# Mutating a nanobody against a peptidase S24/S26A/S26B/S26C domain-containing protein

The target is a peptidase S24/S26A/S26B/S26C domain-containing protein from a Chlorobiota bacterium.

Target sequence: MVPAPAGAAPPADDHVEQVLTAEELITDGTTQKVFGCRIVGDSMEGAGIVSGDTVIVRQQETAKVGDVIVVTVDGELTIKRYERIGERAYLYPDDSGYQPLEIREGMSIKILGVVVKLIRNM

Starting nanobody, numbered sequentially rather than by an antibody scheme: QVQLQESGGGLVQAGGSLRLSCAASGNVNFILSAGWYRQAPGKEREFVASINFVGDTNYADSVKGRFTISRDNAKNTVYLQMNSLKPEDTAVYYCAVDLGLSGLPIGEYDYWGQGTQVTVSS

Modelled complex:
């Protein structure tokens, strides 16, 4: 990491803060396992994720409230925000045009991991 | 409904090789994990190899170094490459897949194949 110059006035515009290698970008300096998913669809646009994006996912079987997760729901692979309201758990699309899914008895929910980075082709 | 079709079994001389395939067809979205098991006459079914959705593998000690499990997600197919075969590898080989359709932990299987016979002659 290269710090900003000492004593410089703030720039009137954005500037480059740090240059990273591809490995540094993907691993974020950790040994935790990650995998990538290409996103199709628009149900997560409220989280800034659009069709064609790639997400980097930290492999784990649990999630915290507010996490964006890659998950199978009754065998269907999808991406949603994990939320709780009272004692009830939900998988939220981050888009008002889609309905939240309440996690109910009889559903098979298997979390594959938590989204930690977004990569978008320009 | 999902069907698993094993193929690639047969009769082979000791020291030889076989490649087993397990093709999943029907309403298959995503294979979370898959495994191979075998059962010799008069014996209980035993674990051979498994693979999860990121490609992590596990092997029974008796086959480690000789067998390789792999998967082709585009074809919904799981393979078992069996090298340096021994007469004690003679068994019916079964594939199994976890499609995320049950409430069971990841790695517990929703469907099992019918089995394919492998016979290793001395």
């Amino acid at each position: 990491m290269v710090p900003a110059p000492a004593g410089a006035a703030p720039p009137a515009d954005d500037h480059v803060e740090q240059v990273l290698t591809a490995e540094e970008l993907i691993t974020d300096g950790t040994t935790q396992k990650v995998f990538g998913c290409r996103i199709v669809g628009d149900s997560m646009e409220g989280a800034g994720i659009v069709s064609g994006d790639t997400v980097i996912v930290r492999q784990q079987e649990t999630a915290k409230v507010g996490d964006v997760i890659v998950v199978t729901v009754d065998g269907e692979l999808t991406i949603k925000r994990y939320e709780r309201i009272g004692e009830r758990a939900y998988l939220y699309p981050d888009d008002s045009g889609y309905q939240p899914l309440e996690i109910r008895e009889g559903m098979s929910i298997k979390i594959l991991g938590v989204v930690v980075k977004l990569i978008r082709n320009m | 409904q999902v069907q698993l079709q094993e193929s690639g079994g047969g009769l082979v001389q000791a020291g030889g090789s076989l490649r087993l395939s397990c093709a999943a067809s029907g309403n298959v979205n995503f294979i979370l994990s898959a495994g191979w098991y075998r059962q010799a006459p008069g014996k209980e079914r035993e674990f051979v190899a498994s693979i999860n959705f990121v490609g992590d593998t596990n092997y029974a000690d008796s086959v480690k170094g000789r067998f390789t499990i792999s998967r082709d997600n585009a074809k919904n197919t799981v393979y078992l490459q069996m090298n340096s075969l021994k007469p004690e590898d003679t068994a019916v080989y079964y594939c199994a897949v976890d499609l995320g359709l049950s409430g069971l932990p990841i790695g517990e299987y929703d469907y099992w194949g019918q089995g394919t016979q492998v016979t290793v002659s001395s």

All structures and outcomes here are computed predictions, and none has been checked by experiment.

## Step 1. L32Y and G103R

The nanobody's L32, in CDR1, rests against target T72, K110 and L112, while G103, in CDR3, grazes target S108. The double mutant is predicted to bind worse, so the starting design remains the incumbent, the best so far. The model cannot place the variant reliably. Both mutations add bulk, and either could crowd the interface.

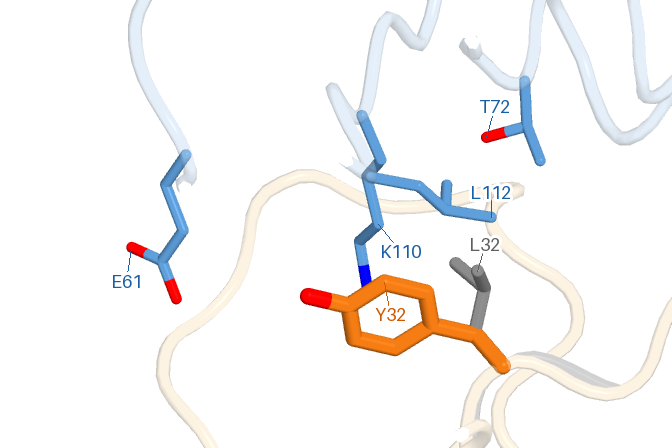
L32Y with target E61, T72, K110 and L112, showing the old side chain in gray, the new in orange and the target's residues in blue. The close-ups each come from a single predicted structure, whose polar contacts are dashed; the text goes by what most predictions agree on, which may be fewer bonds.

## Step 2. G103N

G103, at the fringe of target S108, now changes alone. The result is a predicted gain, and N103 is carried forward. Asparagine makes light contact with target G106, M107, S108 and I109. A small polar side chain plausibly suits this stretch, where backbone groups offer hydrogen-bonding partners.

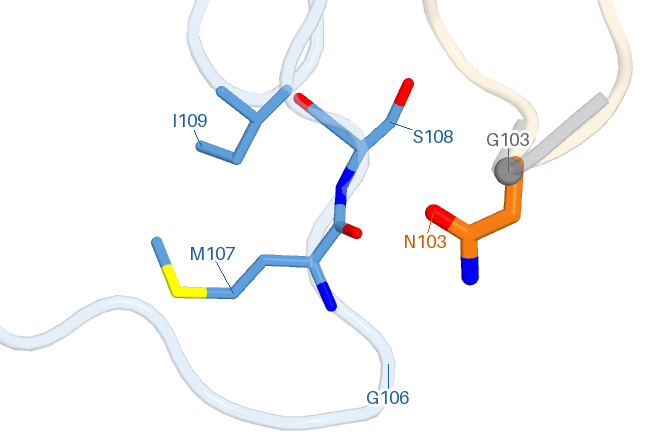
G103N with target G106, M107, S108 and I109.

## Step 3. F30M and L101Q

F30 in CDR1 leans on target L77, and L101 in CDR3 brushes target D74, G75 and S108. By the model, this variant is less likely to bind, and it is dropped. M30 and Q101 keep the same partners, so the contacts do not explain the loss or assign it to either mutation.

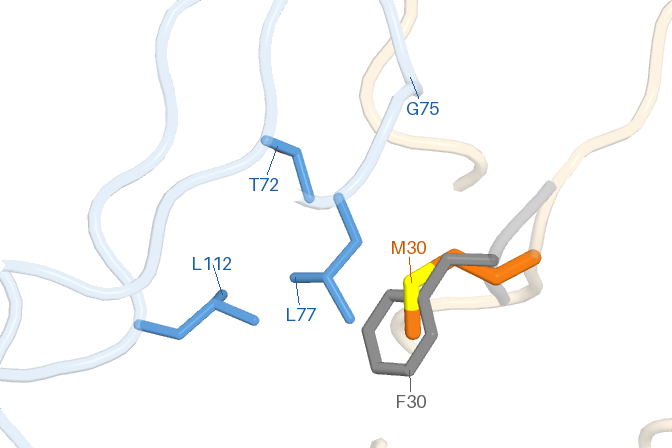
F30M with target T72, G75, L77 and L112.

## Step 4. F53I

The ring of F53, in CDR2, lies against target F35, Q59 and L112. Isoleucine brings a large predicted loss, and the incumbent stands. No dependable binding arrangement emerges. Although hydrophobic, a short branched side chain probably cannot cover this patch as a flat aromatic ring does.

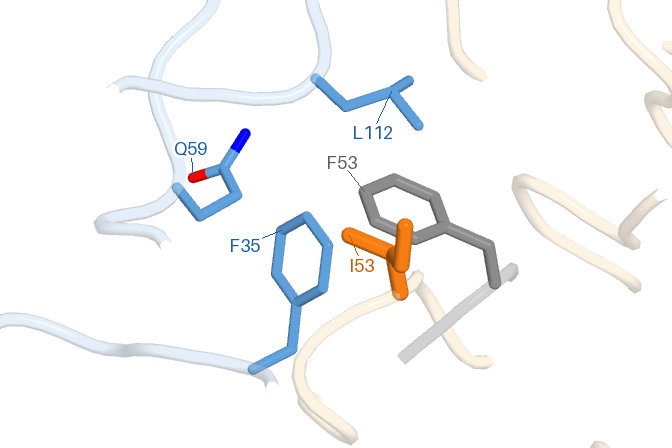
F53I with target F35, Q59 and L112.

## Step 5. L101F

L101 has only glancing contact with target D74, G75 and S108. Predicted binding is essentially unchanged with phenylalanine, so leucine stays. The ring does settle against D74 and G75, but this polar loop seems to offer little reward for extra hydrophobic surface.

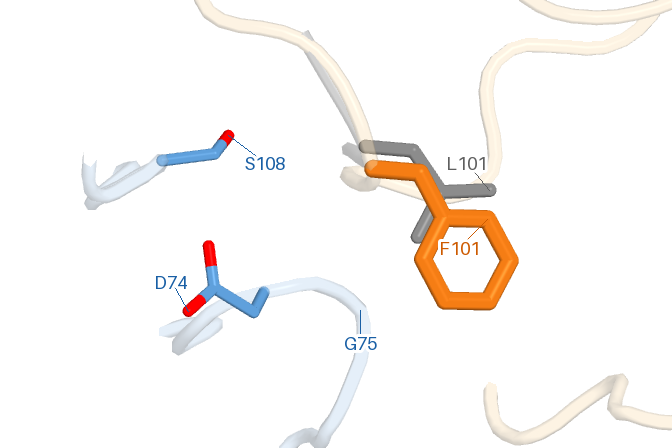
L101F with target D74, G75 and S108.

## Step 6. F53L and V54Y

F53 covers target F35, Q59 and L112, and its neighbor V54 also meets F35 and Q59. The pair is predicted to bind much more weakly and is discarded. Its position on the target becomes uncertain. Losing the ring at 53 could suffice, as step 4 suggests, so tyrosine at 54 cannot be judged separately.

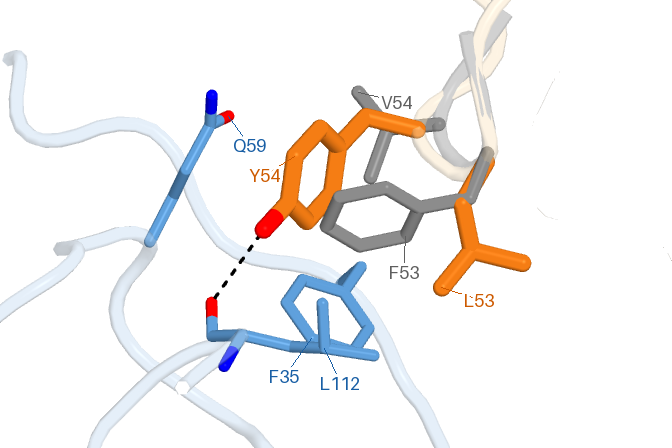
V54Y and F53L with target F35, Q59 and L112.

## Step 7. F30L and F53M

This step replaces two rings: F30, against target L77, and F53, against target F35, Q59 and L112. The variant is far less likely to bind, by the model, and the incumbent is retained. Again no trustworthy complex is found. The result fits a need for phenylalanine at 53, though F30L may contribute.

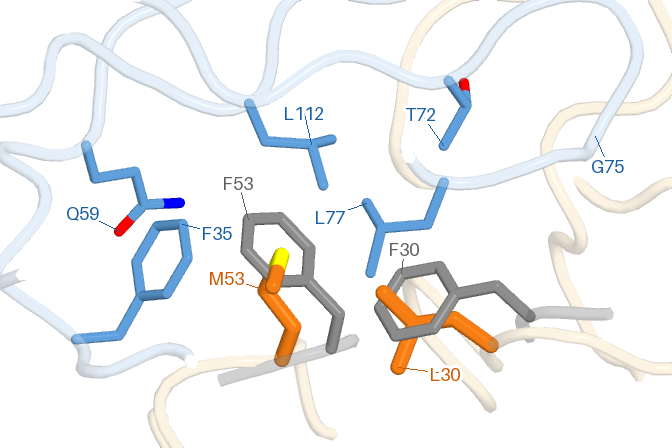
F53M and F30L with target F35, Q59, T72, G75, L77 and L112.

## Step 8. P105W

P105 in CDR3 just reaches target K110. With tryptophan the nanobody is predicted to bind far worse, so proline stays. W105 finds no lasting partner on the target. Proline restricts backbone motion, and its likely role is to shape the loop for neighboring residues.

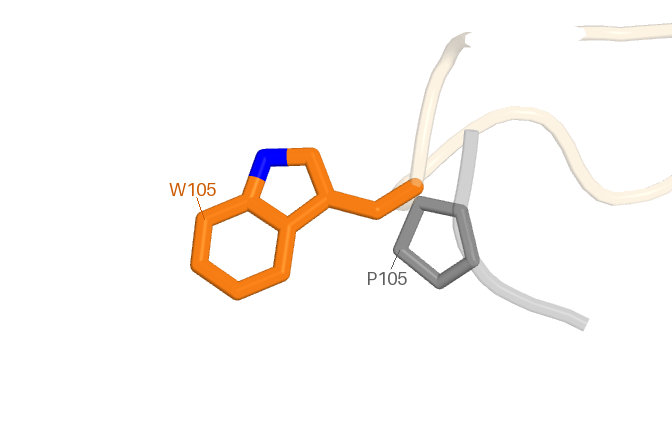
P105W, with no target residue near enough to be drawn.

## Step 9. S102P and N103I

S102 makes backbone hydrogen bonds with target S108 and K110, while N103 skims target G106 through I109. A large predicted loss follows, and neither mutation is kept. The model settles on no clear placement. Proline lacks a backbone NH and isoleucine lacks a polar side chain, so either could disturb this polar contact.

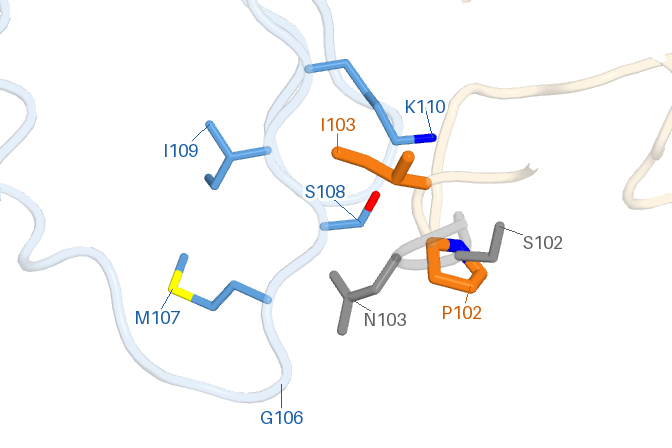
N103I and S102P, overlaid on the earlier design's pose, with target G106, M107, S108, I109 and K110.

## Step 10. F30Y and N103Y

F30 sits against target L77, and N103 lightly meets target G106 through I109. The double tyrosine variant is predicted to bind more weakly and is set aside. Y30 still contacts L77, whereas Y103 only brushes S108 and K110. A hydroxyl near a hydrophobic patch or a poorer fit at 103 could be responsible.

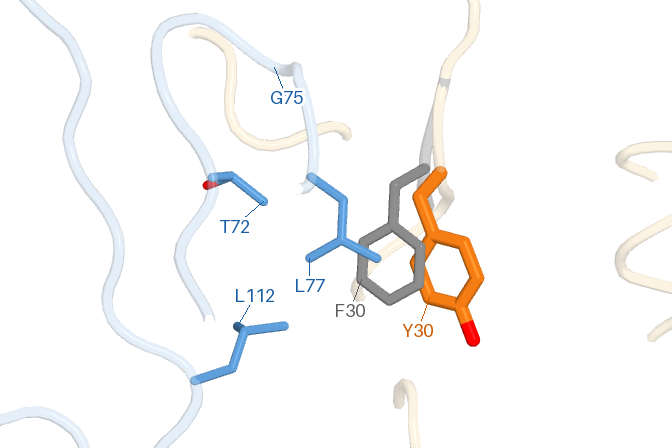
F30Y with target T72, G75, L77 and L112.

## Step 11. F30L

F30, the partner of target L77, is now mutated by itself. Leucine gives a predicted loss, and phenylalanine is retained. L30 still touches L77, but the nanobody's N29 loses both its packing against target E76 and its hydrogen bond to the L77 backbone. The ring may help hold CDR1 in position. The loss is smaller than in step 7, which implicates F53M there too.

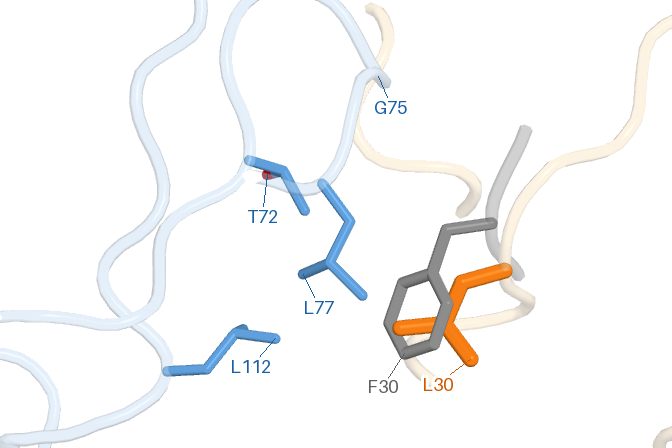
F30L with target T72, G75, L77 and L112.

## Step 12. L32I

L32 nestles among target T72, K110 and L112. Its isomer is predicted to bind more tightly, and I32 joins N103 in the incumbent. Isoleucine contacts T72 and K110 but no longer L112, so added contact does not explain the gain. Branching nearer the backbone may give a better fit or a steadier loop.

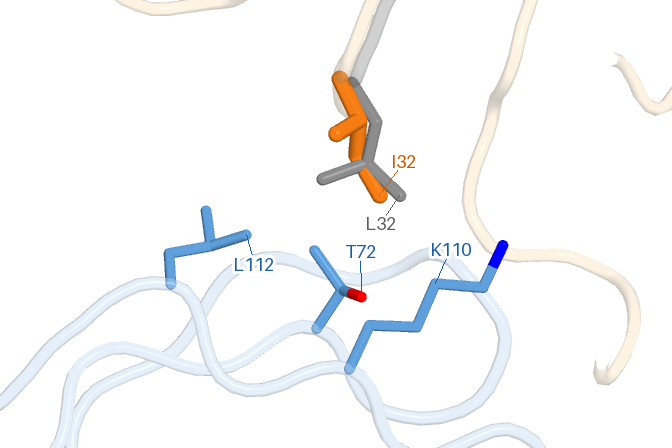
L32I with target T72, K110 and L112.

## Step 13. S102N

S102 is tied to target S108 and K110 by backbone hydrogen bonds. Asparagine leaves predicted binding about level, and the incumbent is unchanged. N102 keeps the bond to S108 but not the one to K110. The position apparently accepts either small polar residue.

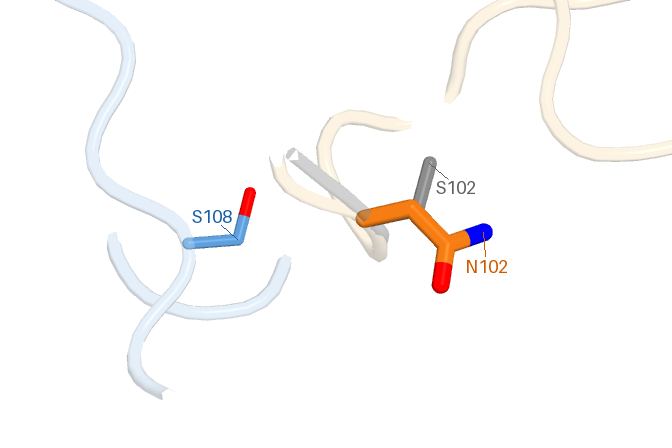
S102N with target S108.

## Step 14. S102N and E108G

S102, bonded to target S108 and K110, is mutated together with the nanobody's E108, a CDR3 residue with no persistent target contact. This variant is more likely to bind, by the model, and both mutations enter the incumbent.

N102 hydrogen-bonds to target S108 and K110, and the new glycine grazes K110. Nearby, the nanobody's D98 now packs against K110. Its L101 settles on target D74 and makes a backbone hydrogen bond to target S108, while G100 loses one. Since S102N alone made no clear difference, E108G appears to matter, either by itself or with N102. Glycine may let CDR3 reseat.

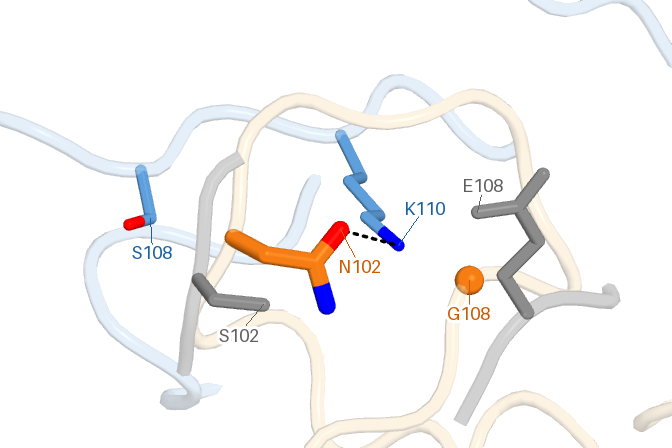
S102N and E108G with target S108 and K110.

## Step 15. G100S and N103G

G100 in CDR3 forms a backbone-to-backbone hydrogen bond with target G75, and N103 by now hydrogen-bonds to the backbone of target M107 and I109. The mutant is predicted to bind much worse and is not kept. It cannot be positioned with confidence. Glycine at 103 removes the bonding side chain, while serine at 100 may crowd a close backbone approach.

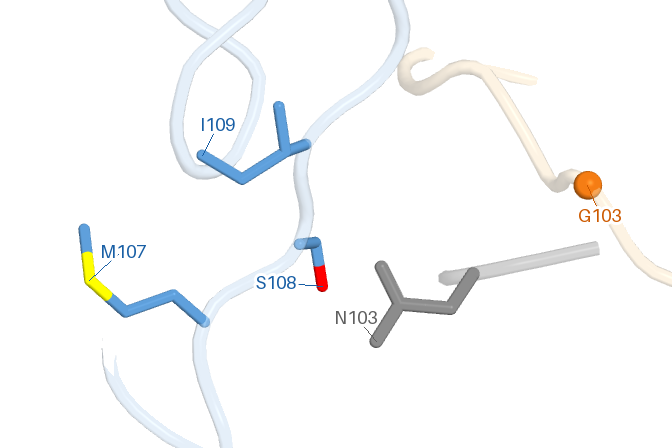
N103G, overlaid on the earlier design's pose, with target M107, S108 and I109.

## Step 16. G100Y and P105W

G100 pairs with the backbone of target G75, and P105 lightly touches target E61 and K110. The predicted loss is large, leaving the incumbent in place. The variant has no well-defined position on the target. P105W was already costly alone, so this step cannot show whether position 100 has room for a ring.

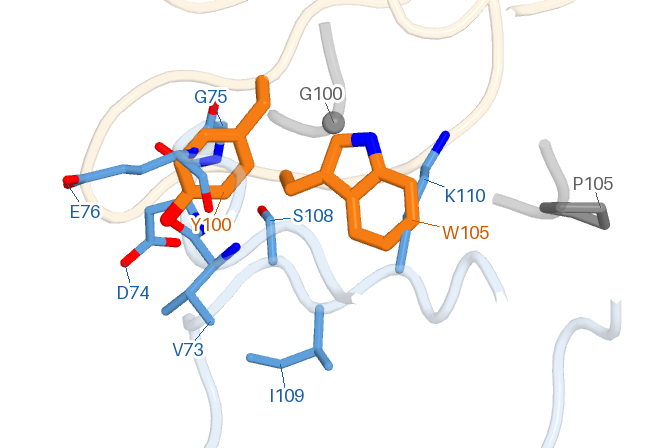
G100Y and P105W, overlaid on the earlier design's pose, with target V73, D74, G75, E76, S108, I109 and K110.

## Step 17. D98S

D98 lies against target K110 and forms a salt bridge with it. With serine, the model finds binding far less likely, and aspartate stays. No reliable complex is obtained. Serine is shorter and uncharged, which suggests that pairing a carboxylate with this lysine anchors CDR3.

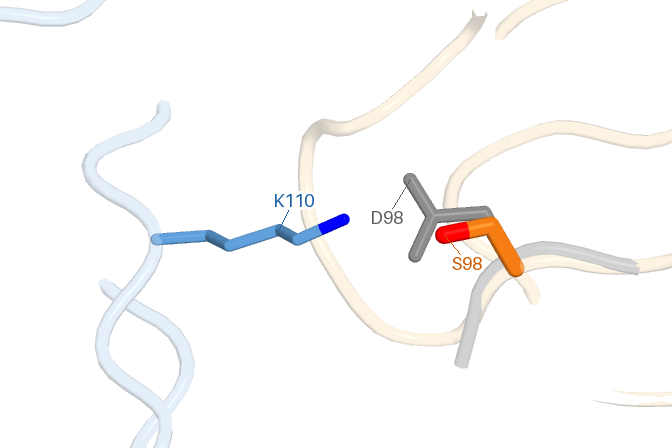
D98S, overlaid on the earlier design's pose, with target K110.

## Step 18. N102S and N103Y

N102 hydrogen-bonds to target S108 and K110, and N103 to the backbone of target M107 and I109. The variant is predicted to bind far more weakly, and both asparagines remain. S102 merely brushes its former partners, and D98 loses its packing against K110. Y103 lies on target G106 and M107 and bonds to the G106 backbone. These new contacts apparently cannot replace the old network, though the effects of the two mutations are not separated.

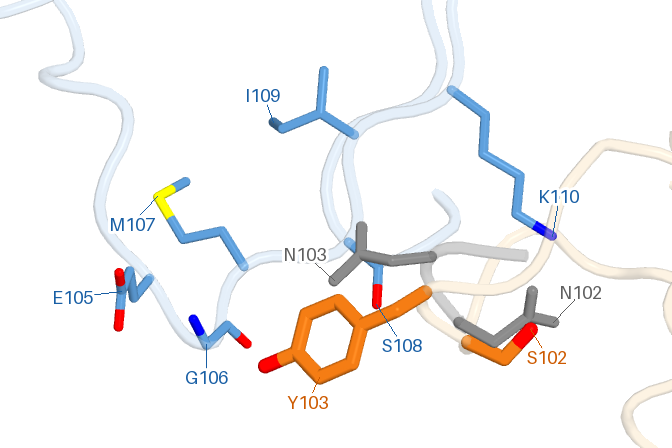
N103Y and N102S with target E105, G106, M107, S108, I109 and K110.

## What this target wants from a binder

The best design overall is the incumbent from step 14, carrying L32I, S102N, G103N and E108G. It is predicted to bind far better than the starting nanobody, and its modelled interface is moderately confident.

Final sequence: QVQLQESGGGLVQAGGSLRLSCAASGNVNFIISAGWYRQAPGKEREFVASINFVGDTNYADSVKGRFTISRDNAKNTVYLQMNSLKPEDTAVYYCAVDLGLNNLPIGGYDYWGQGTQVTVSS

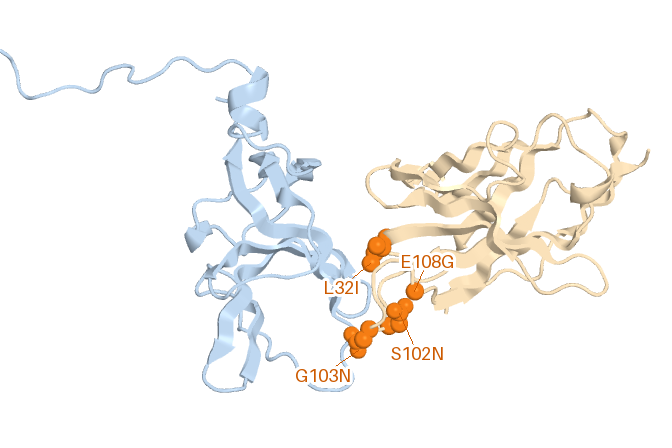
The final complex, with the target in pale blue, the nanobody in pale orange and the side chains that differ from the start as orange spheres.

On the target's hydrophobic strands, the predictions favor phenylalanine at nanobody position 53, against F35, Q59 and L112, and at position 30, against L77 and L112. They favor isoleucine over leucine at 32, which meets T72, K110 and, in the final model, L112 again. The nanobody's N29 bonds to the backbone of target L77 and its D56 pairs with target K33, though neither was mutated.

In CDR3, the predictions favor an aspartate at 98 facing target K110, and a loop that hydrogen-bonds along target M107 to K110 through positions 101 to 104. The preferred combination has asparagines at 102 and 103, proline at 105 and glycine at 108. Glycine at 100 is worth keeping for its backbone contact with target G75, although it was only replaced alongside other mutations.

The model disfavors trading the rings at 30 and 53 for aliphatic side chains, replacing D98 with serine, and putting tryptophan at 105. Every variant with a bulky residue at 103 also shows a predicted loss, always in company with a second mutation. Added bulk brings no predicted gain in any step that tries it with an aromatic ring, so a close fit and well-placed polar groups appear to count for more than size.